# Designing a minibinder for an *Enterococcus ratti* protein

The target is the HTH araC/xylS-type domain-containing protein of *Enterococcus ratti*.

Target sequence, possibly a single domain: MEEVLLIPAIFFLFNWDILRVEDICSVFHVSKSVLEKRFSEKFGIGVIAYYKSLKIKKAQQLLKNSNLQIREISQQMGFCNASQFAQVFKKHTGISPKEFRWLK

Starting binder sequence: SNEDAANAKSVLNIDENNGIEPIRTVMRVVEAQGLGSPKARRNLRSLQSLERRILKLIKIVEKEGATKAAKKEFKSIKAGLAKVIKSVA

Modelled complex:
Amino acid sequence: MEEVLLIPAIFFLFNWDILRVEDICSVFHVSKSVLEKRFSEKFGIGVIAYYKSLKIKKAQQLLKNSNLQIREISQQMGFCNASQFAQVFKKHTGISPKEFRWLK
Amino acid sequence: SNEDAANAKSVLNIDENNGIEPIRTVMRVVEAQGLGSPKARRNLRSLQSLERRILKLIKIVEKEGATKAAKKEFKSIKAGLAKVIKSVA
Repeated sequence: MEEVLLIPAIFFLFNWDILRVEDICSVFHVSKSVLEKRFSEKFGIGVIAYYKSLKIKKAQQLLKNSNLQIREISQQMGFCNASQFAQVFKKHTGISPKEFRWLK
Repeated sequence: SNEDAANAKSVLNIDENNGIEPIRTVMRVVEAQGLGSPKARRNLRSLQSLERRILKLIKIVEKEGATKAAKKEFKSIKAGLAKVIKSVA
């Protein structure tokens, strides 16, 4: 159970790239179903959903604290393109990345 | 300025949540598992070293930016952390 607490550190090693549950399973030598059960018991949501939420939190920080273009932030967070990033961002925050930066 | 330092850290992708906290998270797991074995104590010492290195690196990047040396050190720190995570898991 304590091993699930290592998963956020593994996110750091993926450098915000695309992450599959299978990649984590290979580190802990457990099945996908066991990993997802243990993770949701501890964190309340699925592994990938949690990882996406951390990406959006980091994107919010970059939007407020840097001059990086939206496209650059999308690339750093491992999204396929700026449109996908904006859709996920708006789903999590209620507004677009451009609107979020403007509200500073 | 603080904004320029934050931009430099963002380019190298180092901050509290993308450098320091991952290392401290693994430290907490190792400590919670117990330090009775030599392996656990070695892992803790490695993590403490990585923490010191990342904190120093953040200050260097703040002053000098994302130099080639800073990028190399960051990659080395990540490799060290990956090794400890594999040992703990």

Every structure and binding outcome here is computed rather than measured.

## Around the target's Leu6, Phe12 and Phe28

Would ordering Glu3Ala/Ala32Ser/Ala89Tyr give me a better binder than the starting design?

Prediction: No, a worse binder. Originally, binder Ala89 rests against target Phe28, binder Glu3 grazes target Asn67, and binder Ala32 has no steady partner. Tyrosine may be too bulky beside Phe28, but this candidate cannot be placed reliably on the target. The starting design remains the parent, the best design so far.

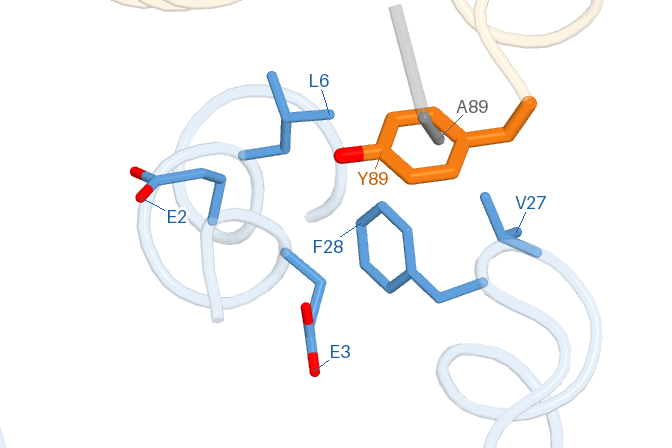
Ala89Tyr near target Val27 and Phe28, with the old side chain gray, the new one orange and target residues blue. Dashes in these pictures mark polar contacts in a single prediction; the text follows the consensus of the predictions, so the two can differ.

Might Asn18Pro/Val29Ala be expected to bind the target more poorly?

Prediction: Yes, poorer binding is expected. In the parent, Asn18 touches target Phe12 and hydrogen-bonds to target Trp16, while Val29 meets target Leu6. The candidate's binding mode is uncertain. Proline could disturb the first helix, and alanine offers Leu6 less hydrophobic surface.

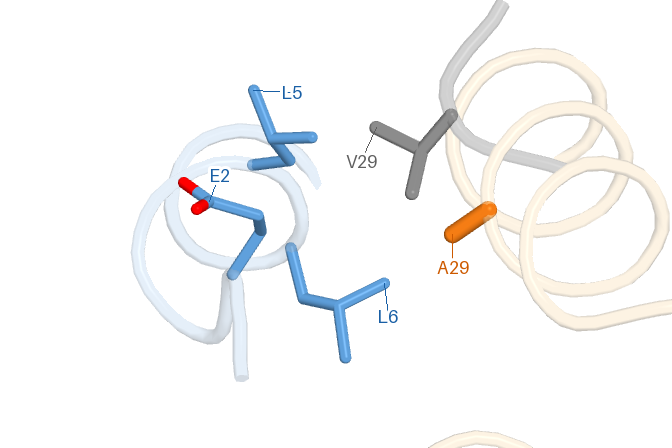
Val29Ala near target Leu5 and Leu6.

Does Asn18Pro/Val29Ile/Ile85Leu leave binding better or worse than the parent's?

Prediction: Worse. No dependable complex emerges. Proline again removes the binder's Asn18 hydrogen bond, while the other replacements reshape side chains that meet target Leu6, Ala9 and Ile10. Proline is a recurring suspect, though never tested alone.

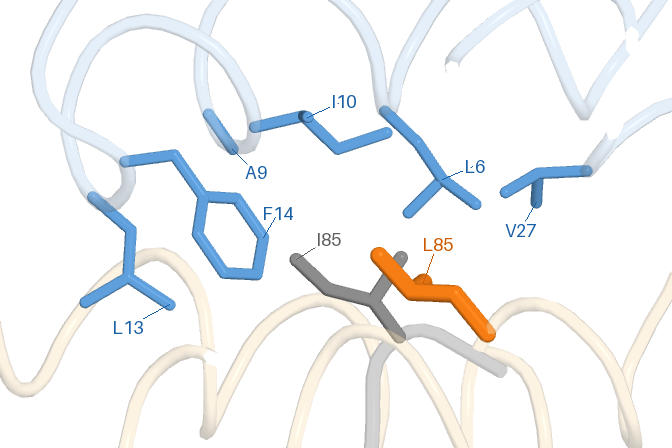
Ile85Leu near target Ala9 and Ile10.

Would Lys78Ile/Leu81Ala give me a better binder than I have now?

Prediction: No, a worse one. The parent's Lys78 lies against target Phe12 and Leu13, and its Leu81 also meets Phe12. Shortening both side chains may uncover this hydrophobic patch, although the new arrangement is unresolved.

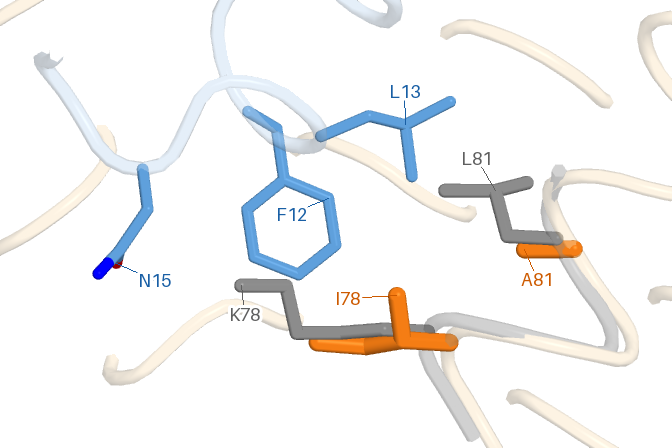
Lys78Ile/Leu81Ala, overlaid on the parent's pose, near target Phe12 and Leu13.

## The target's Asn65 region and the rim of its hydrophobic patch

Might Ser10Asn/Gly19Met/Ala70Gly bind more poorly?

Prediction: No; it should bind better. Binder Ser10 only skims target Leu62, Leu68 and Gln76, whereas Asn10 settles against target Asn65 and Ser66, polar neighbors suited to an amide. Binder Met19 brushes target Phe12 and Leu13, where glycine grazed only Phe12, and position 70 makes no steady contact.

Elsewhere, binder Ile14 and Asn18 gain contact with target Gln61, the latter through a hydrogen bond, while some contacts with target Phe12 and Asn15 disappear. No single replacement can take the credit, and all three carry forward.

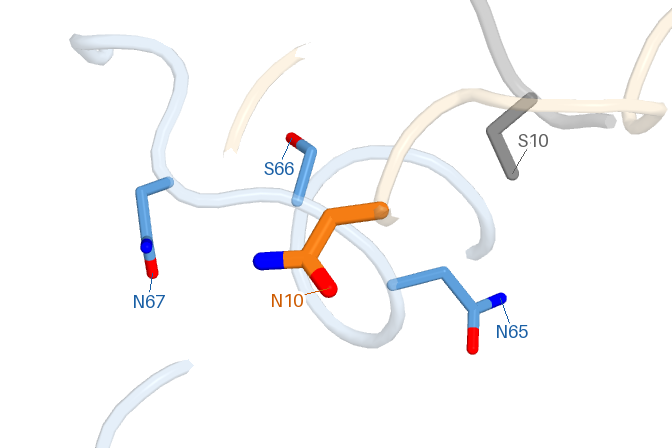
Ser10Asn near target Asn65 and Ser66, with the old binder overlaid on the new pose.

Does Thr25Gln/Ala89Gln bind better or worse than this new parent?

Prediction: Far worse. The parent's Thr25 lightly touches target Leu5, and its Ala89 meets target Phe28. Long, polar glutamines may suit these nonpolar neighbors poorly, but there is no trustworthy pose to confirm it.

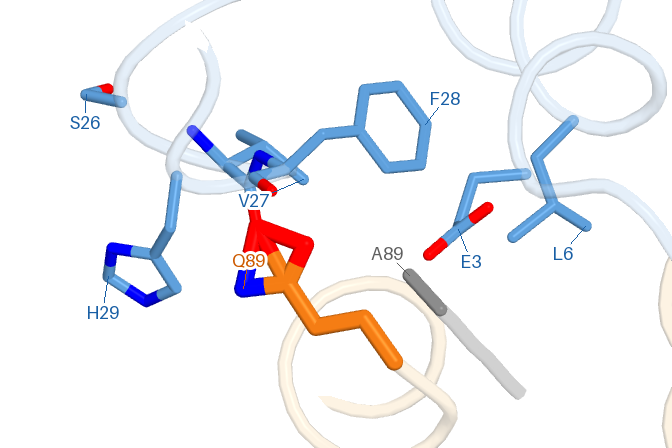
Ala89Gln near target Val27 and Phe28.

Would ordering Ala32Arg/Ala82Tyr/Val88Ile get me a better binder?

Prediction: No, a worse binder. Binder Arg32 gains a salt bridge to target Glu2, Tyr82 covers target Leu13 and Val27, and Ile88 keeps valine's contact with target Leu6. However, the binder shifts, and its Ile14 and Asn18 lose their interactions with target Gln61. Those losses may outweigh the gains.

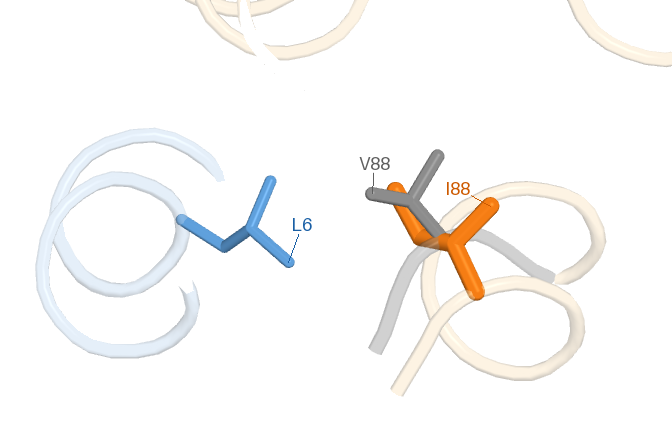
Val88Ile beside target Leu6.

Should I expect poorer binding from Ala82Tyr/Ala89Gln?

Prediction: Yes, poorer binding is expected. Binder Tyr82 again reaches target Leu13 and Val27. Binder Gln89 keeps alanine's contact with target Phe28 and adds a hydrogen bond to the Val27 backbone. Other contacts form too, though binder Ile14 leaves target Gln61. The contacts do not clearly explain the decline.

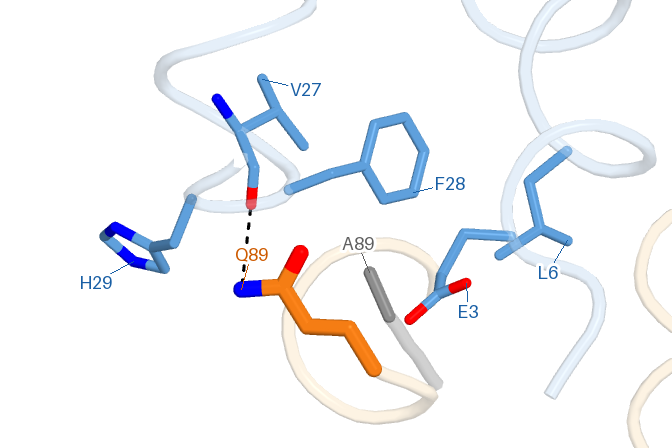
Ala89Gln near target Val27, Phe28 and His29.

## The target helix bearing Lys58, Gln61 and Leu62

Does Ile14Leu/Gln33Met leave binding better or worse?

Prediction: Much worse. The parent's Ile14 nestles among target Lys58, Gln61 and Leu62, while its Gln33 just reaches target Glu3. Leucine's different branching may spoil the fit, and methionine gives glutamate no polar partner. Without a reliable complex, either could be responsible.

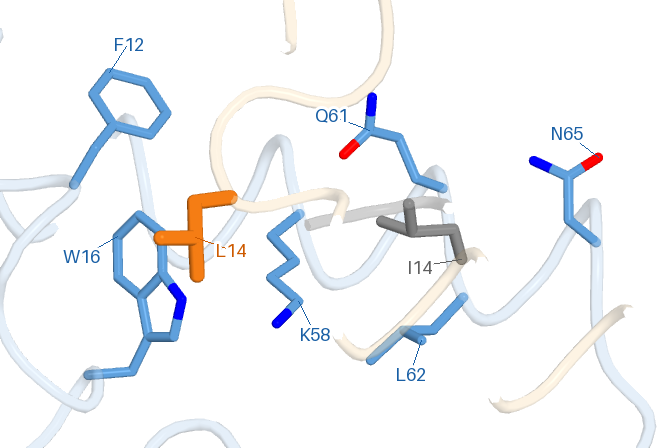
Ile14Leu, overlaid on the parent's pose, near target Lys58, Gln61 and Leu62.

Would Val11Ile/Asn18Lys give me a better binder?

Prediction: No, a far worse one. In the parent, Val11 contacts target Leu62 and Leu68, and Asn18 touches target Phe12 while hydrogen-bonding to target Gln61. Isoleucine may crowd its site, and lysine brings positive charge near target Lys58. The candidate's placement remains uncertain.

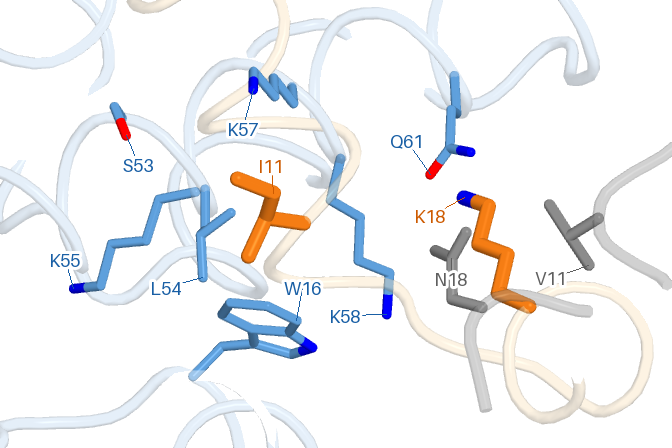
Val11Ile/Asn18Lys, overlaid on the parent's pose, near target Trp16, Lys58 and Gln61.

## The target's Val27 patch and acidic N-terminus

Might Asn43Gln/Ala82Tyr bind the target more poorly?

Prediction: No; it should bind better. Binder Ala82 scarcely reaches target Leu13, whereas tyrosine's broad ring spans Leu13 and Val27. Binder position 43 has no steady partner before or after, so tyrosine is the likelier contributor. Its earlier setbacks may reflect the accompanying replacements. Both Gln43 and Tyr82 join the parent.

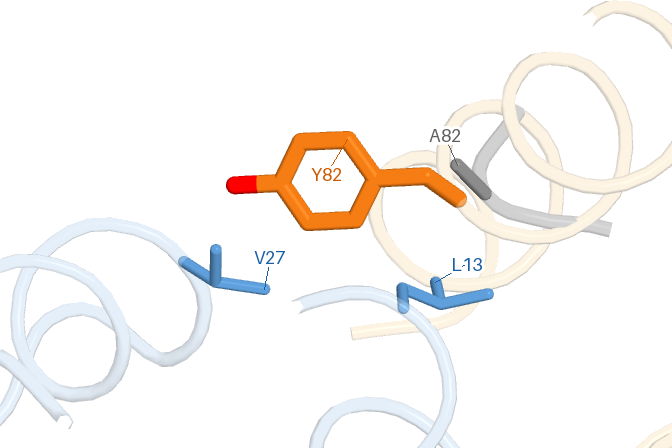
Ala82Tyr beside target Leu13 and Val27.

Is Thr25Gln/Ala32Arg/Ala89Gln better or worse than the updated parent?

Prediction: Far worse. The parent's Thr25 grazes target Leu5, its Ala32 meets target Met1, and its Ala89 sits against target Val27 and Phe28. Larger polar side chains may fit these nonpolar spots badly, though no convincing pose shows how.

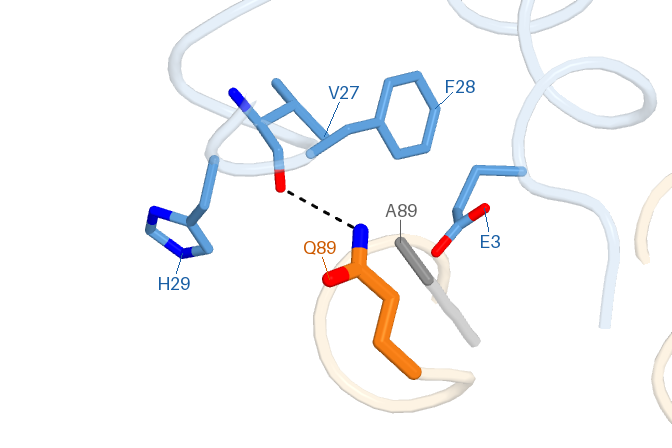
Ala89Gln near target Glu3, Val27 and Phe28.

Would ordering Ala69Glu/Tyr82Ala improve on what I have now?

Prediction: No, it gives a much worse binder. Binder position 69 stays off the interface, while Ala82 retains target Leu13 but loses Val27. Binder Ile14 also loses target Lys58 and Gln61, and new contacts with target Phe12 apparently cannot compensate. This supports tyrosine's value, although Glu69 may contribute to the drop.

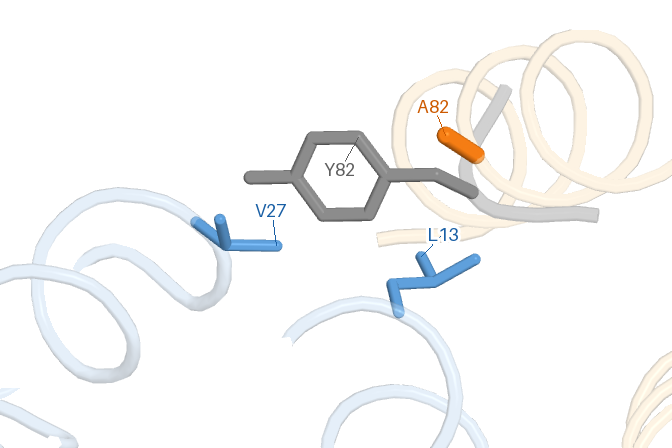
Tyr82Ala beside target Leu13 and Val27.

Might Gln33Lys/Ala89Gln be expected to bind more poorly?

Prediction: Yes, far poorer binding is expected. Binder position 33 trades a glancing contact with target Glu3 for a salt bridge to target Glu2. Binder Gln89, however, only brushes target Val27 and Phe28, where alanine sat snugly. Every candidate containing Gln89 falls behind its parent, which casts suspicion on it without isolating it.

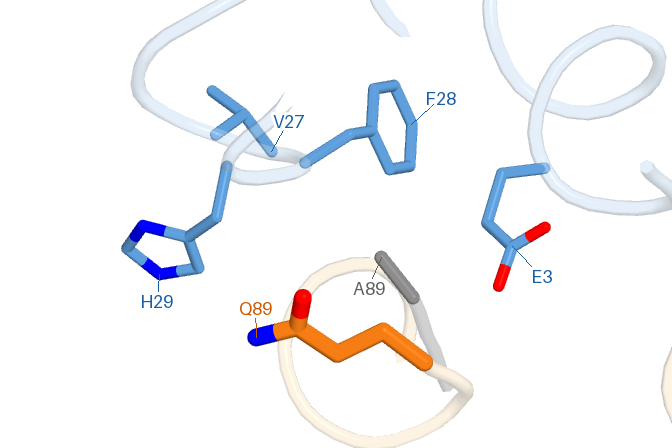
Ala89Gln beside target Val27, Phe28 and His29.

Does Lys86Glu/Ala89Pro leave binding better or worse?

Prediction: Much worse. The parent's Lys86 and Ala89 both touch target Val27, with Ala89 also meeting target Phe28. Glutamate reverses a charge near the target's acidic N-terminus, and proline may distort the binder's tail. Both explanations are tentative because the complex is poorly defined.

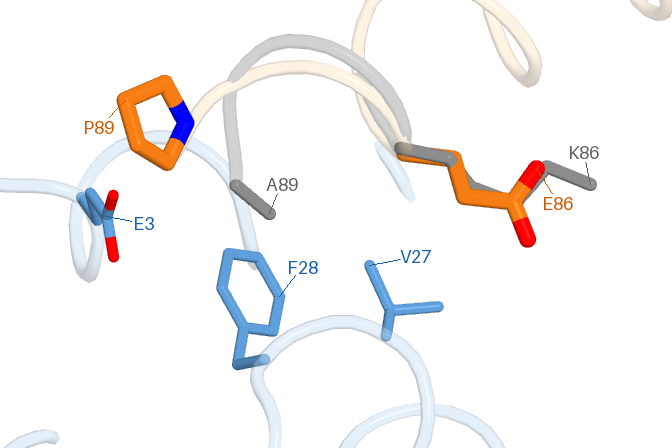
Lys86Glu/Ala89Pro, overlaid on the parent's pose, near target Glu3, Val27 and Phe28.

Would Arg28Ile/Lys78Tyr/Ile85Val give me a better binder?

Prediction: No, a far worse one. The parent's Arg28 has no steady partner, but its Lys78 touches target Leu13 and hydrogen-bonds to target Asn15, and its Ile85 covers target Leu6, Ala9 and Ile10. Valine may leave a gap, and tyrosine may not match lysine's flexible reach. No credible pose separates these possibilities.

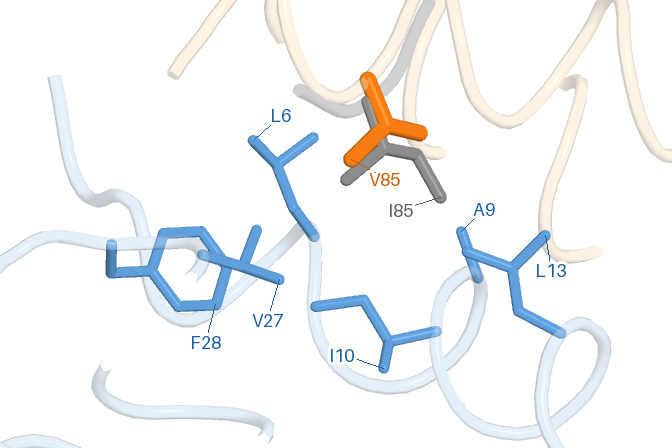
Ile85Val near target Leu6, Ala9 and Ile10.

Might Asn13Leu/Gln33Lys bind more poorly than the parent?

Prediction: No; it should bind far better. Binder Lys33 forms a salt bridge with target Glu3, which glutamine only grazed. Binder Glu3 and Asn7 gain contact with target Asn67, with Asn7 hydrogen-bonding to its backbone, while binder Val11 loses target Ser66.

Binder position 13 has no steady target contact before or after, though leucine may stabilize the helix. Lys33 plausibly helps in this setting, where Ala89 is retained, but its effect cannot be separated from the leucine's. Both replacements are kept.

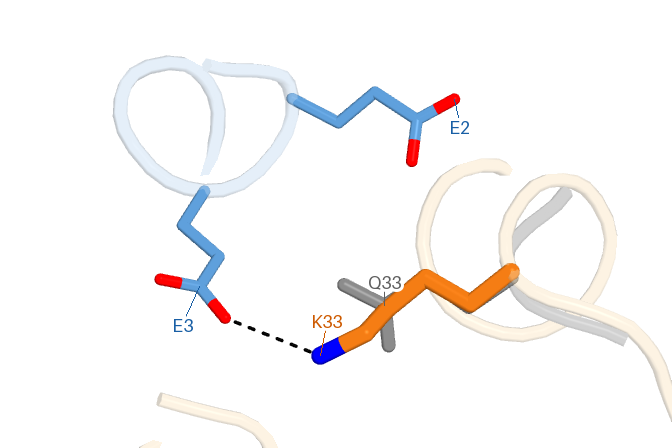
Gln33Lys near target Glu2 and Glu3.

## The whole interface

The best design carries Ser10Asn/Asn13Leu/Gly19Met/Gln33Lys/Asn43Gln/Ala70Gly/Ala82Tyr. Its interface is modeled with confidence, and it is predicted to bind far better than the starting design.

Final binder sequence: SNEDAANAKNVLLIDENNMIEPIRTVMRVVEAKGLGSPKARRQLRSLQSLERRILKLIKIVEKEGATKAGKKEFKSIKAGLYKVIKSVA

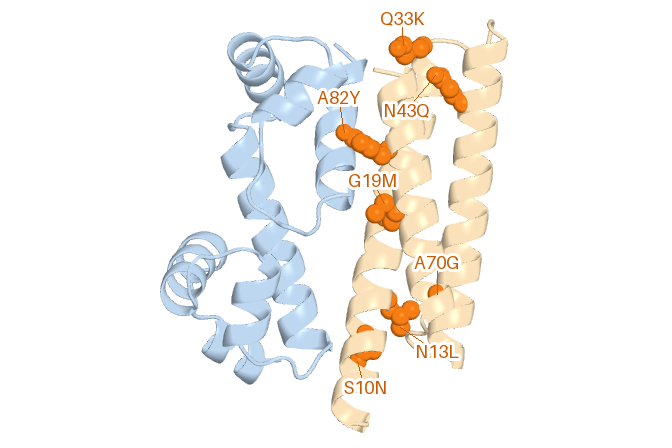
The final complex, with the target pale blue, the binder pale orange and side chains that differ from the start as orange spheres.

The predictions favor close hydrophobic coverage of target Leu6, Ala9, Phe12, Leu13 and Val27. The binder's first helix supplies Met19, Pro22, Val26 and Val29. Its third supplies Leu81, Ile85, Val88, the long side chains of Lys78 and Lys86, and an aromatic ring at Tyr82. Beside target Phe28, a small alanine is favored at binder position 89.

Around this patch, the predictions favor complementary charges, with binder Asp15 facing target Lys58 and binder Lys33 facing target Glu3. The short amides of binder Asn7, Asn10 and Asn18 hydrogen-bond to target Asn67, Asn65 and Gln61, respectively, while the branched binder residues Val11 and Ile14 cover target Leu62.

The predictions disfavor candidates with glutamine, tyrosine or proline at binder position 89, proline or lysine at 18, smaller side chains at 81, 82 or 85, or a disturbed fit between Ile14 and target Gln61. These warnings all come from combined replacements, so each is an inference. An added salt bridge or hydrogen bond does not ensure better predicted binding when the existing fit suffers.